A binder for this site on the small ribosomal subunit protein bS6 from Spirochaetaceae had to satisfy two kinds of chemistry at once. The target's strands presented small aliphatic side chains, a methionine and a tyrosine among arginines and glutamates, while an adjoining loop offered both nonpolar surface and backbone groups available for hydrogen bonding. The problem was to cover the greasy parts without leaving nearby polar groups stranded.

The target sequence was: MRTYEAACVFKAEEEKYQASREEVLKVLKELGAESIKEHDMAVRTLAYQIEGELQAHYLVFEFKMDPASAHQIEDRVKYFDDLLRILVTRQDD

The starting design, a 69-residue minibinder, was: QSSSKYEIAGLPISSEGTLIIEKEKVIFQAILGEDNVWVFVADKKTKDLVALFRMSFKQFEEFVKELLR

Structure prediction before any mutation:
């Protein structure tokens, strides 16, 4: 088990954000995430347009997961239309 | 009138608590939290995230000064 951070950029519309957040959270749980924390950074104006969006909802999930499972996160969520961008990084102890 | 005028290393921080630094190939978007700063780094061409940093306000000020060097 290592500590990971998943930086997520969601569509800003509240219903789309909540639905896609729940979809990502479900994938994390299915892959065995423990001690999940959410750092909600709210809707922010983008410096650069992403897929026609001028704003996005920034959220960082922080969790513990087996490294082999953590490497699957991005592939498991890559087709979520309302998740604009994701990056999974490992936090060292 | 929106008038928040905070700065770090001479760069303005938006009323949302965001600071943006554009370089040749990447864009840094810093979001100021209560106790720390989250720095999202994106490829300027694809807009893909390429790095995430979490740092103190002191570390962030030093980080910005290095980028502006």
């Amino acid at each position: 088990m290592r500590t990971y951070e998943a930086a997520c950029v969601f569509k800003a519309e509240e219903e789309k954000y909540q639905a896609s957040r729940e979809e990502v959270l479900k994938v994390l749980k299915e892959l065995g995430a423990e001690s999940i924390k959410e750092h909600d950074m709210a809707v922010r104006t983008l410096a650069y347009q992403i897929e026609g969006e001028l704003q996005a909802h920034y959220l960082v999930f922080e969790f513990k997961m087996d490294p082999a499972s953590a490497h699957q996160i991005e592939d498991r969520v890559k087709y979520f239309d309302d998740l604009l961008r994701i990056l999974v990084t490992r936090q060292d102890d | 009138q929106s008038s928040s005028k905070y700065e770090i290393a001479g760069l303005p921080i938006s009323s949302e608590g965001t600071l943006i630094i554009e370089k040749e190939k990447v864009i840094f978007q810093a979001i100021l939290g209560e106790d720390n700063v989250w720095v999202f780094v994106a490829d300027k061409k694809t807009k893909d995230l390429v790095a995430l940093f979490r740092m103190s306000f002191k570390q962030f000020e030093e980080f910005v000064k290095e980028l502006l060097r």

All structures and changes in binding described here came from a computational model that assessed predicted interfaces, and none was measured.

In the starting model, the binder's I31, W38, F40, L49 and L52 covered a strand surface that included the target's A7, M41, Y58, V60 and L87. The binder's I20, I27 and K47 lay against the target's loop at A47 and Y48. Hydrogen bonds ran from the binder's E16, T18 and Q29 to the region around the target's R44 and T45, and the binder's D48 and R54 formed salt bridges with the target's R85 and E62, respectively.

The first trial mutated the binder with D48→Y/R54→Q, and predicted binding was reduced. Tyrosine in the loop at position 48 rested against the target's R85 but could not replace the aspartate's charge. Glutamine on the fourth strand lost the salt bridge to the target's E62 and only grazed its E5. Other contacts slipped too, including the hydrogen bond from the binder's T46 backbone to the target's R85. Removing two charge pairs probably explained the decline, although their separate costs were unknown. The starting design was kept.

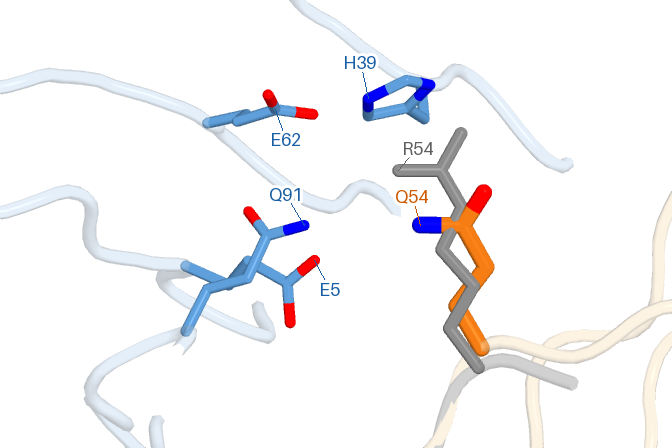
R54→Q near the target's E5, H39 and E62, with the old side chain in gray, the new one in orange and target residues in blue. Each close-up shows one of several predicted models, with close polar atoms joined by dashes; the text goes by what most predictions agree on, which may be fewer bonds.

With I20→V/K47→Y, predicted binding was essentially unchanged. Valine on the first strand touched the target's A47 just as isoleucine had. Tyrosine in the loop preserved both of the lysine's interactions, packing against the target's Y48 and a backbone hydrogen bond to its R85. The ring found no new partner, and the binder's T18 lost its hydrogen bond to the target's R44. Neither mutation was retained.

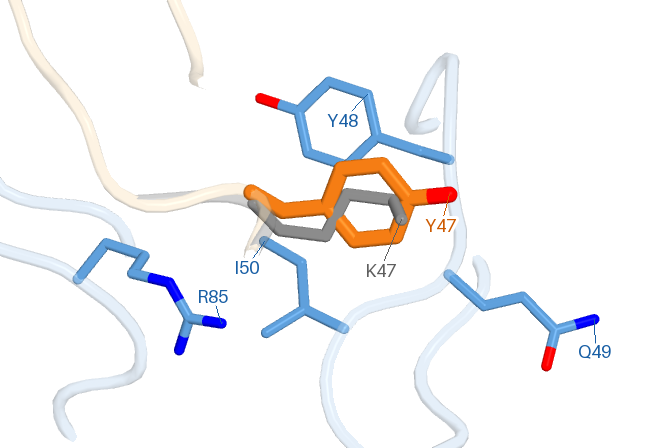
K47→Y beside the target's Y48, Q49, I50 and R85.

The next trial, I20→V/K47→L, improved predicted binding. Valine again met the target's A47, and the T18 hydrogen bond again disappeared. Leucine, however, reached the target's I50 while keeping the contacts with its Y48 and R85. Since this variant differed from the previous one only at position 47, the advantage over it belonged to leucine, whose branched side chain presumably fitted the nonpolar patch better. Both mutations entered the best design so far.

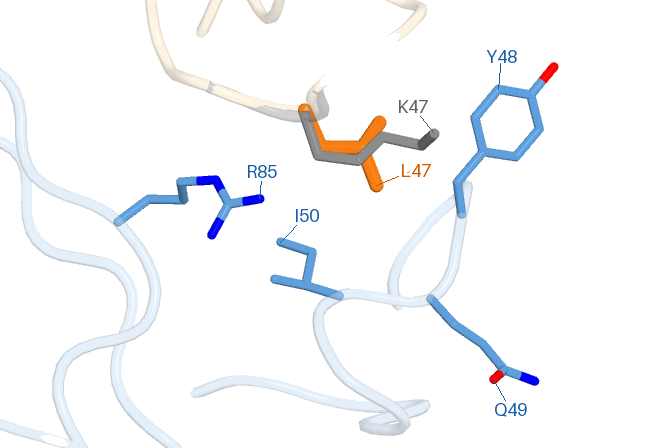
K47→L beside the target's Y48, Q49, I50 and R85.

E16→D/A51→G left predicted binding about the same. The shorter acid in the loop kept its backbone hydrogen bond to the target's R44, but gave up the glutamate's packing on that residue and its hydrogen bonds to the target's T45. Position 51, on the fourth strand, hardly met the target's L87 as either alanine or glycine. The contacts did not explain why the losses cost so little, and the pair was set aside.

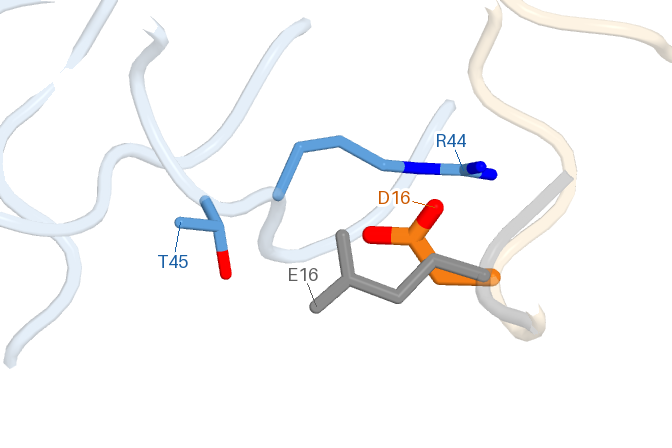
E16→D with the target's R44 and T45.

I31→F/F40→W/L49→A was expected to reduce affinity sharply. Phenylalanine on the second strand met the same target residues as isoleucine, M41, R44 and Y58. Tryptophan on the third strand kept the earlier contacts and extended to the target's C8, V9 and L59. In the loop, leucine had spanned the target's A7, R85, I86 and L87, whereas alanine reached only L87. The larger rings may have crowded the interface, or alanine may have left a hollow. Either way, touching more residues at one position did not ensure a better design, and the variant was dropped.

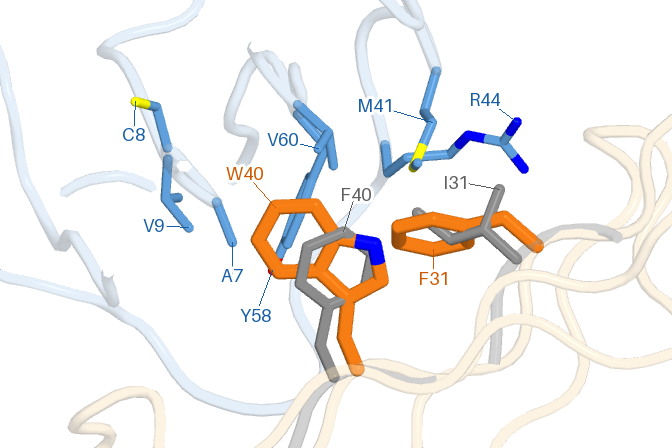
F40→W and I31→F against the target's A7, V9, M41, R44, Y58 and V60.

Predicted binding held steady with G33→T/E61→K. The loop glycine had made no lasting contact, and threonine merely brushed the target's M41. Position 61, in the binder's helix, engaged the target with neither charge, which probably explained why the reversal was tolerated. The best design so far stayed as it was.

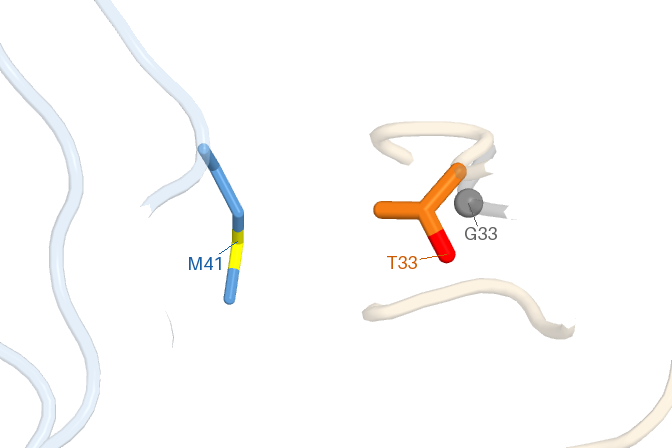
G33→T near the target's M41.

A large reduction in predicted binding followed W38→E/T46→S. The third-strand tryptophan had covered the target's E5, H39, M41 and V60, but glutamate touched only M41 and brought a negative charge toward an already acidic area. The binder's L52 also lost its hold on the target's E5 and A7, and the binder's E22 lost a hydrogen bond to the target's Y48. Serine preserved the loop's backbone bond to the target's R85, so removal of the broad indole ring was the likelier cause. Both mutations were discarded.

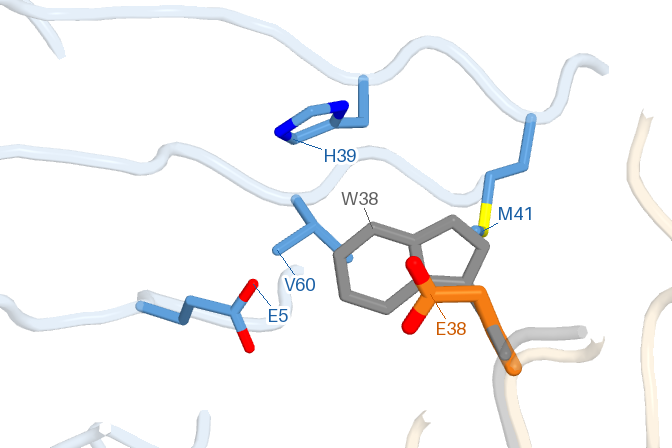
W38→E facing the target's E5, H39, M41 and V60.

L11→V/E16→D/T18→V was expected to enhance affinity. Loop position 11 stayed clear of the target. On the first strand, T18 had by now been only marginally in contact with the target's R44, and valine packed against it, a reasonable match because an arginine has a hydrocarbon stem beneath its charged tip. Aspartate this time kept the hydrogen bonds to the target's T45 as well as R44, and the binder's Q29 gained one to the backbone of the target's A47. Valine at 18 was a plausible contributor, but no variant isolated it. All three mutations were carried forward.

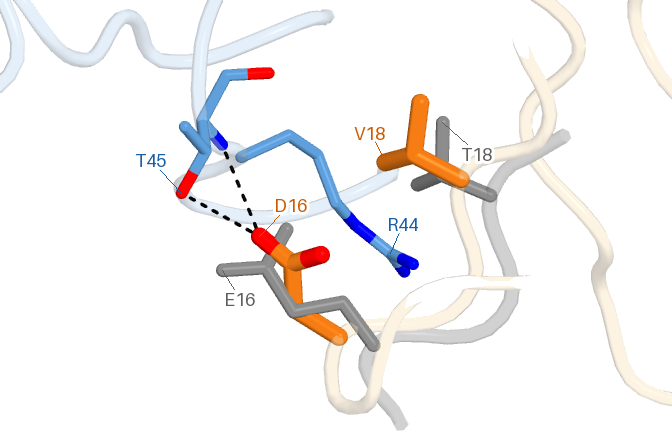
E16→D and T18→V alongside the target's R44 and T45.

For V20→Q/L47→M, predicted binding was reduced. Glutamine still lay against the target's A47, and methionine reproduced the leucine's contacts, including the target's I50. A few new contacts appeared elsewhere, but the binder's D16 lost a hydrogen bond to the target's T45, and the binder's Q29 lost its bond to the A47 backbone. A polar amide beside a methyl group, or a more flexible chain at 47, may have fitted less well. The valine and leucine remained.

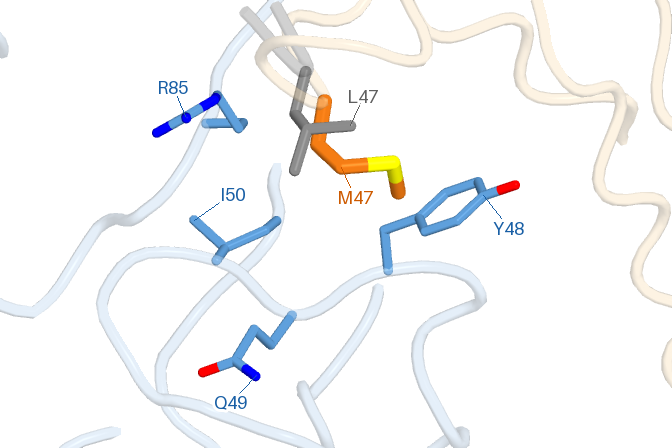
L47→M next to the target's Y48, Q49, I50 and R85.

Q29→F/F40→M greatly reduced predicted binding. The second-strand glutamine had hydrogen-bonded to the target's Y58 and to the backbone of its T45 and A47. Phenylalanine, with no polar group to offer, leaned on the target's Y48 instead. Methionine at 40 retained only the target's Y58, abandoning its A7, M41 and V60. Polar anchoring and nonpolar coverage were lost together, so either could have driven the result. The pair was not adopted.

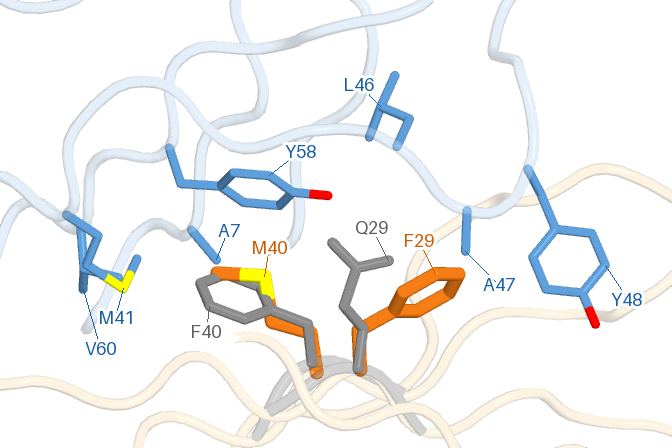
F40→M and Q29→F among the target's A7, M41, L46, A47, Y48, Y58 and V60.

With G17→N/I27→K/F40→D, predicted binding fell steeply. The model could not place this variant reliably, so its contacts were unknown. Beforehand, the first-strand glycine had skimmed the target's R44, the second-strand isoleucine had packed against its Y48, and F40 had occupied the nonpolar center. Burying an aspartate there would have meant stripping water from a charge with little compensation, a likely but unproven cause. None of the three was kept.

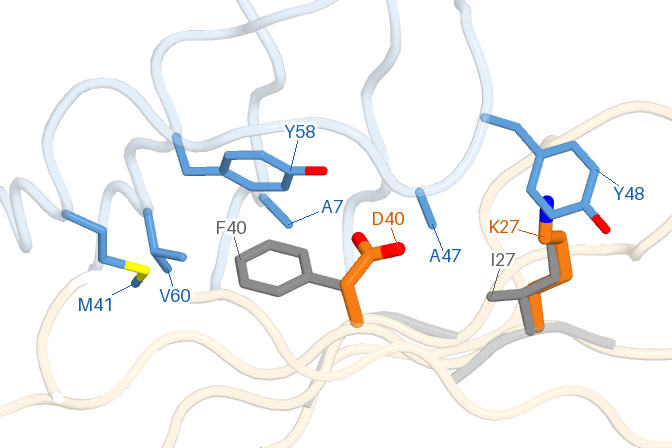
F40→D and I27→K, with the variant overlaid on the earlier design's pose, near the target's A7, M41, A47, Y48, Y58 and V60.

A30→G/R69→Q made no appreciable difference to predicted binding. Neither the second-strand position nor the terminal residue made steady contact with the target, before or after. The binder's G17 and L32 gained backbone hydrogen bonds to the target's R44, while the binder's F40 slipped off the target's V60. These shifts brought no net benefit, and the mutations were left out.

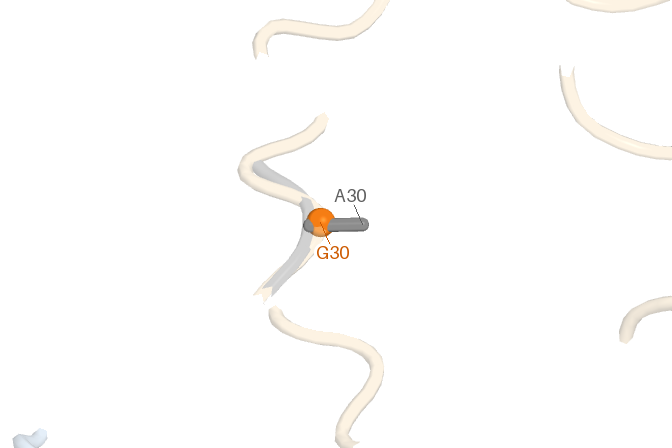
A30→G, with no target residue near enough to be drawn.

The trial of E22→L/L32→W/T46→Y gave strongly reduced predicted binding. By this stage the first-strand glutamate both packed against and hydrogen-bonded to the target's Y48, a residue that leucine scarcely reached. Tryptophan on the second strand lost the leucine's faint contact with the target's R44, and tyrosine kept the backbone bond to its R85. The binder's Q29 also let go of the target's A47 backbone. The lost hydrogen bonds probably mattered, though the two bulky rings may have added strain that the contacts did not reveal. The variant was rejected.

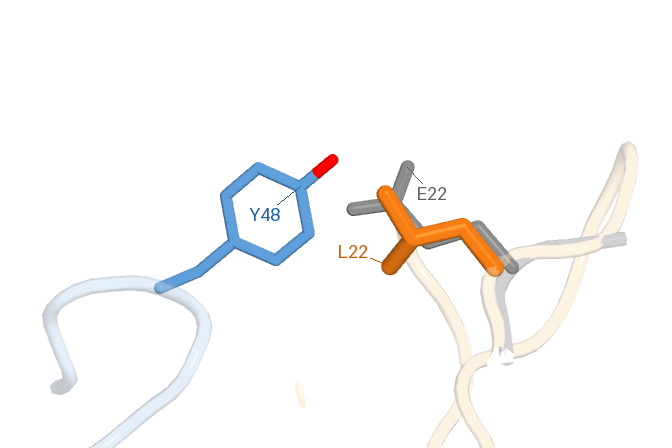
E22→L beside the target's Y48.

S2→D/G33→T/V41→I left predicted binding roughly unchanged. Binder positions 2, near the start of the chain, and 41, on the third strand, stayed out of the interface, and threonine only grazed the target's M41 and R44. The backbone bonds from the binder's G17 and L32 to R44 reappeared, while the binder's W38 lost contact with the target's E5. Nothing was carried forward.

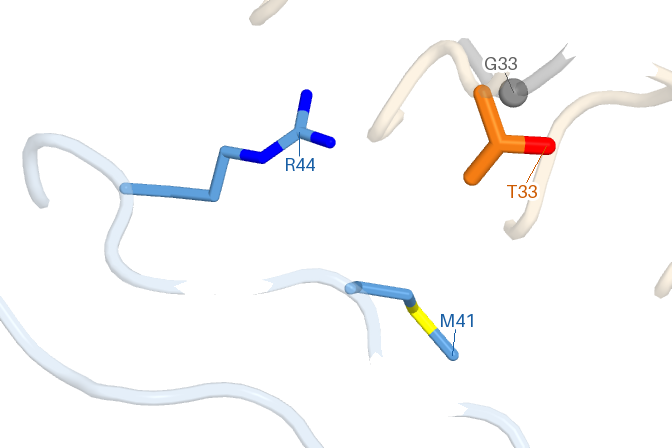
G33→T near the target's M41 and R44.

D16→N/L47→E/L49→N was expected to reduce affinity severely. No dependable binding arrangement emerged, leaving only the old contacts to reason from. The aspartate had bonded to the target's R44 and T45, and the two loop leucines had covered its Y48, I50, A7 and L87, among others. Making both leucines polar probably undermined that coverage, although neutralizing the acid could also have contributed. The best design so far stood.

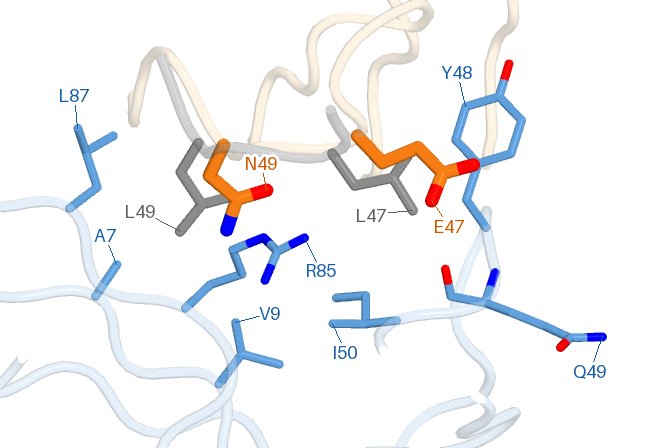
L49→N and L47→E with the target's A7, V9, Y48, I50, R85 and L87.

For G33→T/K58→E, predicted binding was effectively unchanged. Threonine again sat at the fringe of the target's M41 and R44, and the helix residue at 58 made no steady contact with either charge. The extra backbone bonds to the target's R44 returned, once more without an evident gain, and the pair was not retained.

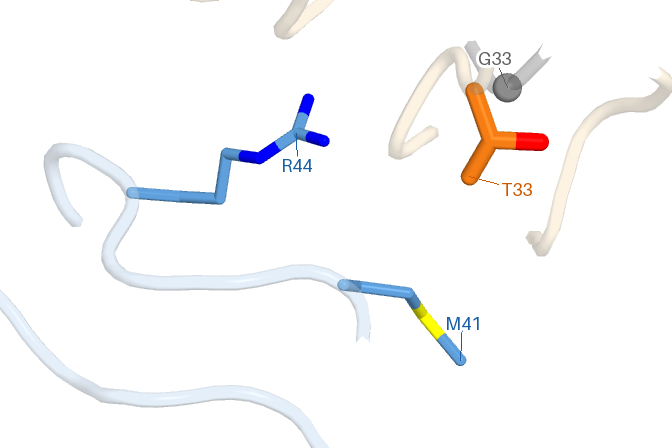
G33→T close to the target's M41 and R44.

E22→V/I31→M/K44→Y reduced predicted binding. Valine kept the packing against the target's Y48 but could not make the glutamate's hydrogen bond. Methionine touched the same target residues as isoleucine, and tyrosine in the binder's loop rested on the target's Y48, which lysine had hardly reached. As in the earlier variant with leucine at 22, loss of that hydrogen bond accompanied a decline, suggesting that added packing did not make up for it. These mutations were also dropped.

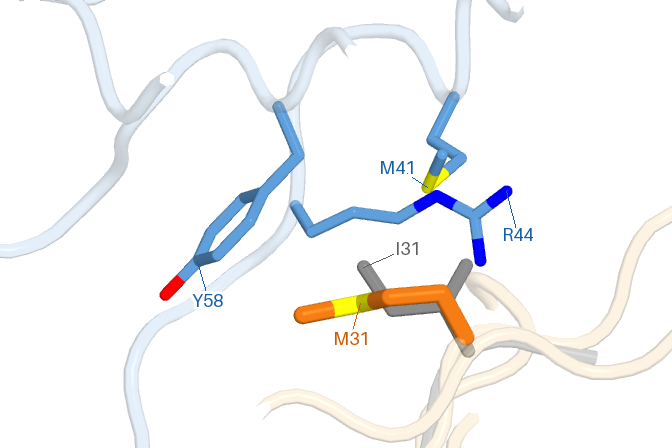
I31→M against the target's M41, R44 and Y58.

The best design overall came from the eighth trial and carried L11→V/E16→D/T18→V/I20→V/K47→L relative to the start. Its predicted binding was greatly improved over the starting design, and its interface was modelled with confidence.

Its sequence was: QSSSKYEIAGVPISSDGVLVIEKEKVIFQAILGEDNVWVFVADKKTLDLVALFRMSFKQFEEFVKELLR

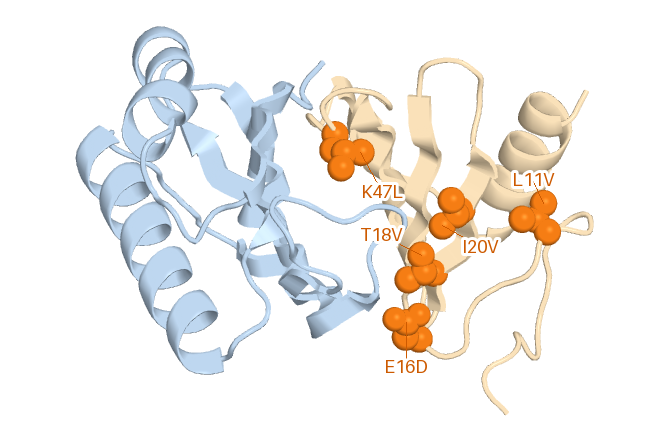
The whole final complex, with the target in pale blue, the binder in pale orange and side chains that differ from the start as orange spheres.

For this target, the predictions favored a nonpolar center with well-placed polar partners around it, though most positions were tested only in combination. The center was carried by the binder's I31, W38, F40, L49 and L52, with aromatics at 38 and 40 and branched aliphatic chains at the others, covering the target's A7, M41, Y58, V60 and L87. Leucine at 47 suited the target's Y48 and I50, while compact nonpolar residues at 18, 20 and 27 met its R44, A47 and Y48.

The favored polar groups on the binder were an acid at 16 for the target's R44 and T45, glutamate at 22 for its Y48, and glutamine at 29 for its backbone and Y58. The binder's D48 and R54 supplied opposite charges to the target's R85 and E62, and the backbone at binder positions 46 and 47 also held R85. The predictions argued against putting charged or small residues in the center, assuming a larger ring would fit better, or trading hydrogen bonds and salt bridges for packing alone. Trials confined to positions with little or no target contact offered no predicted gain.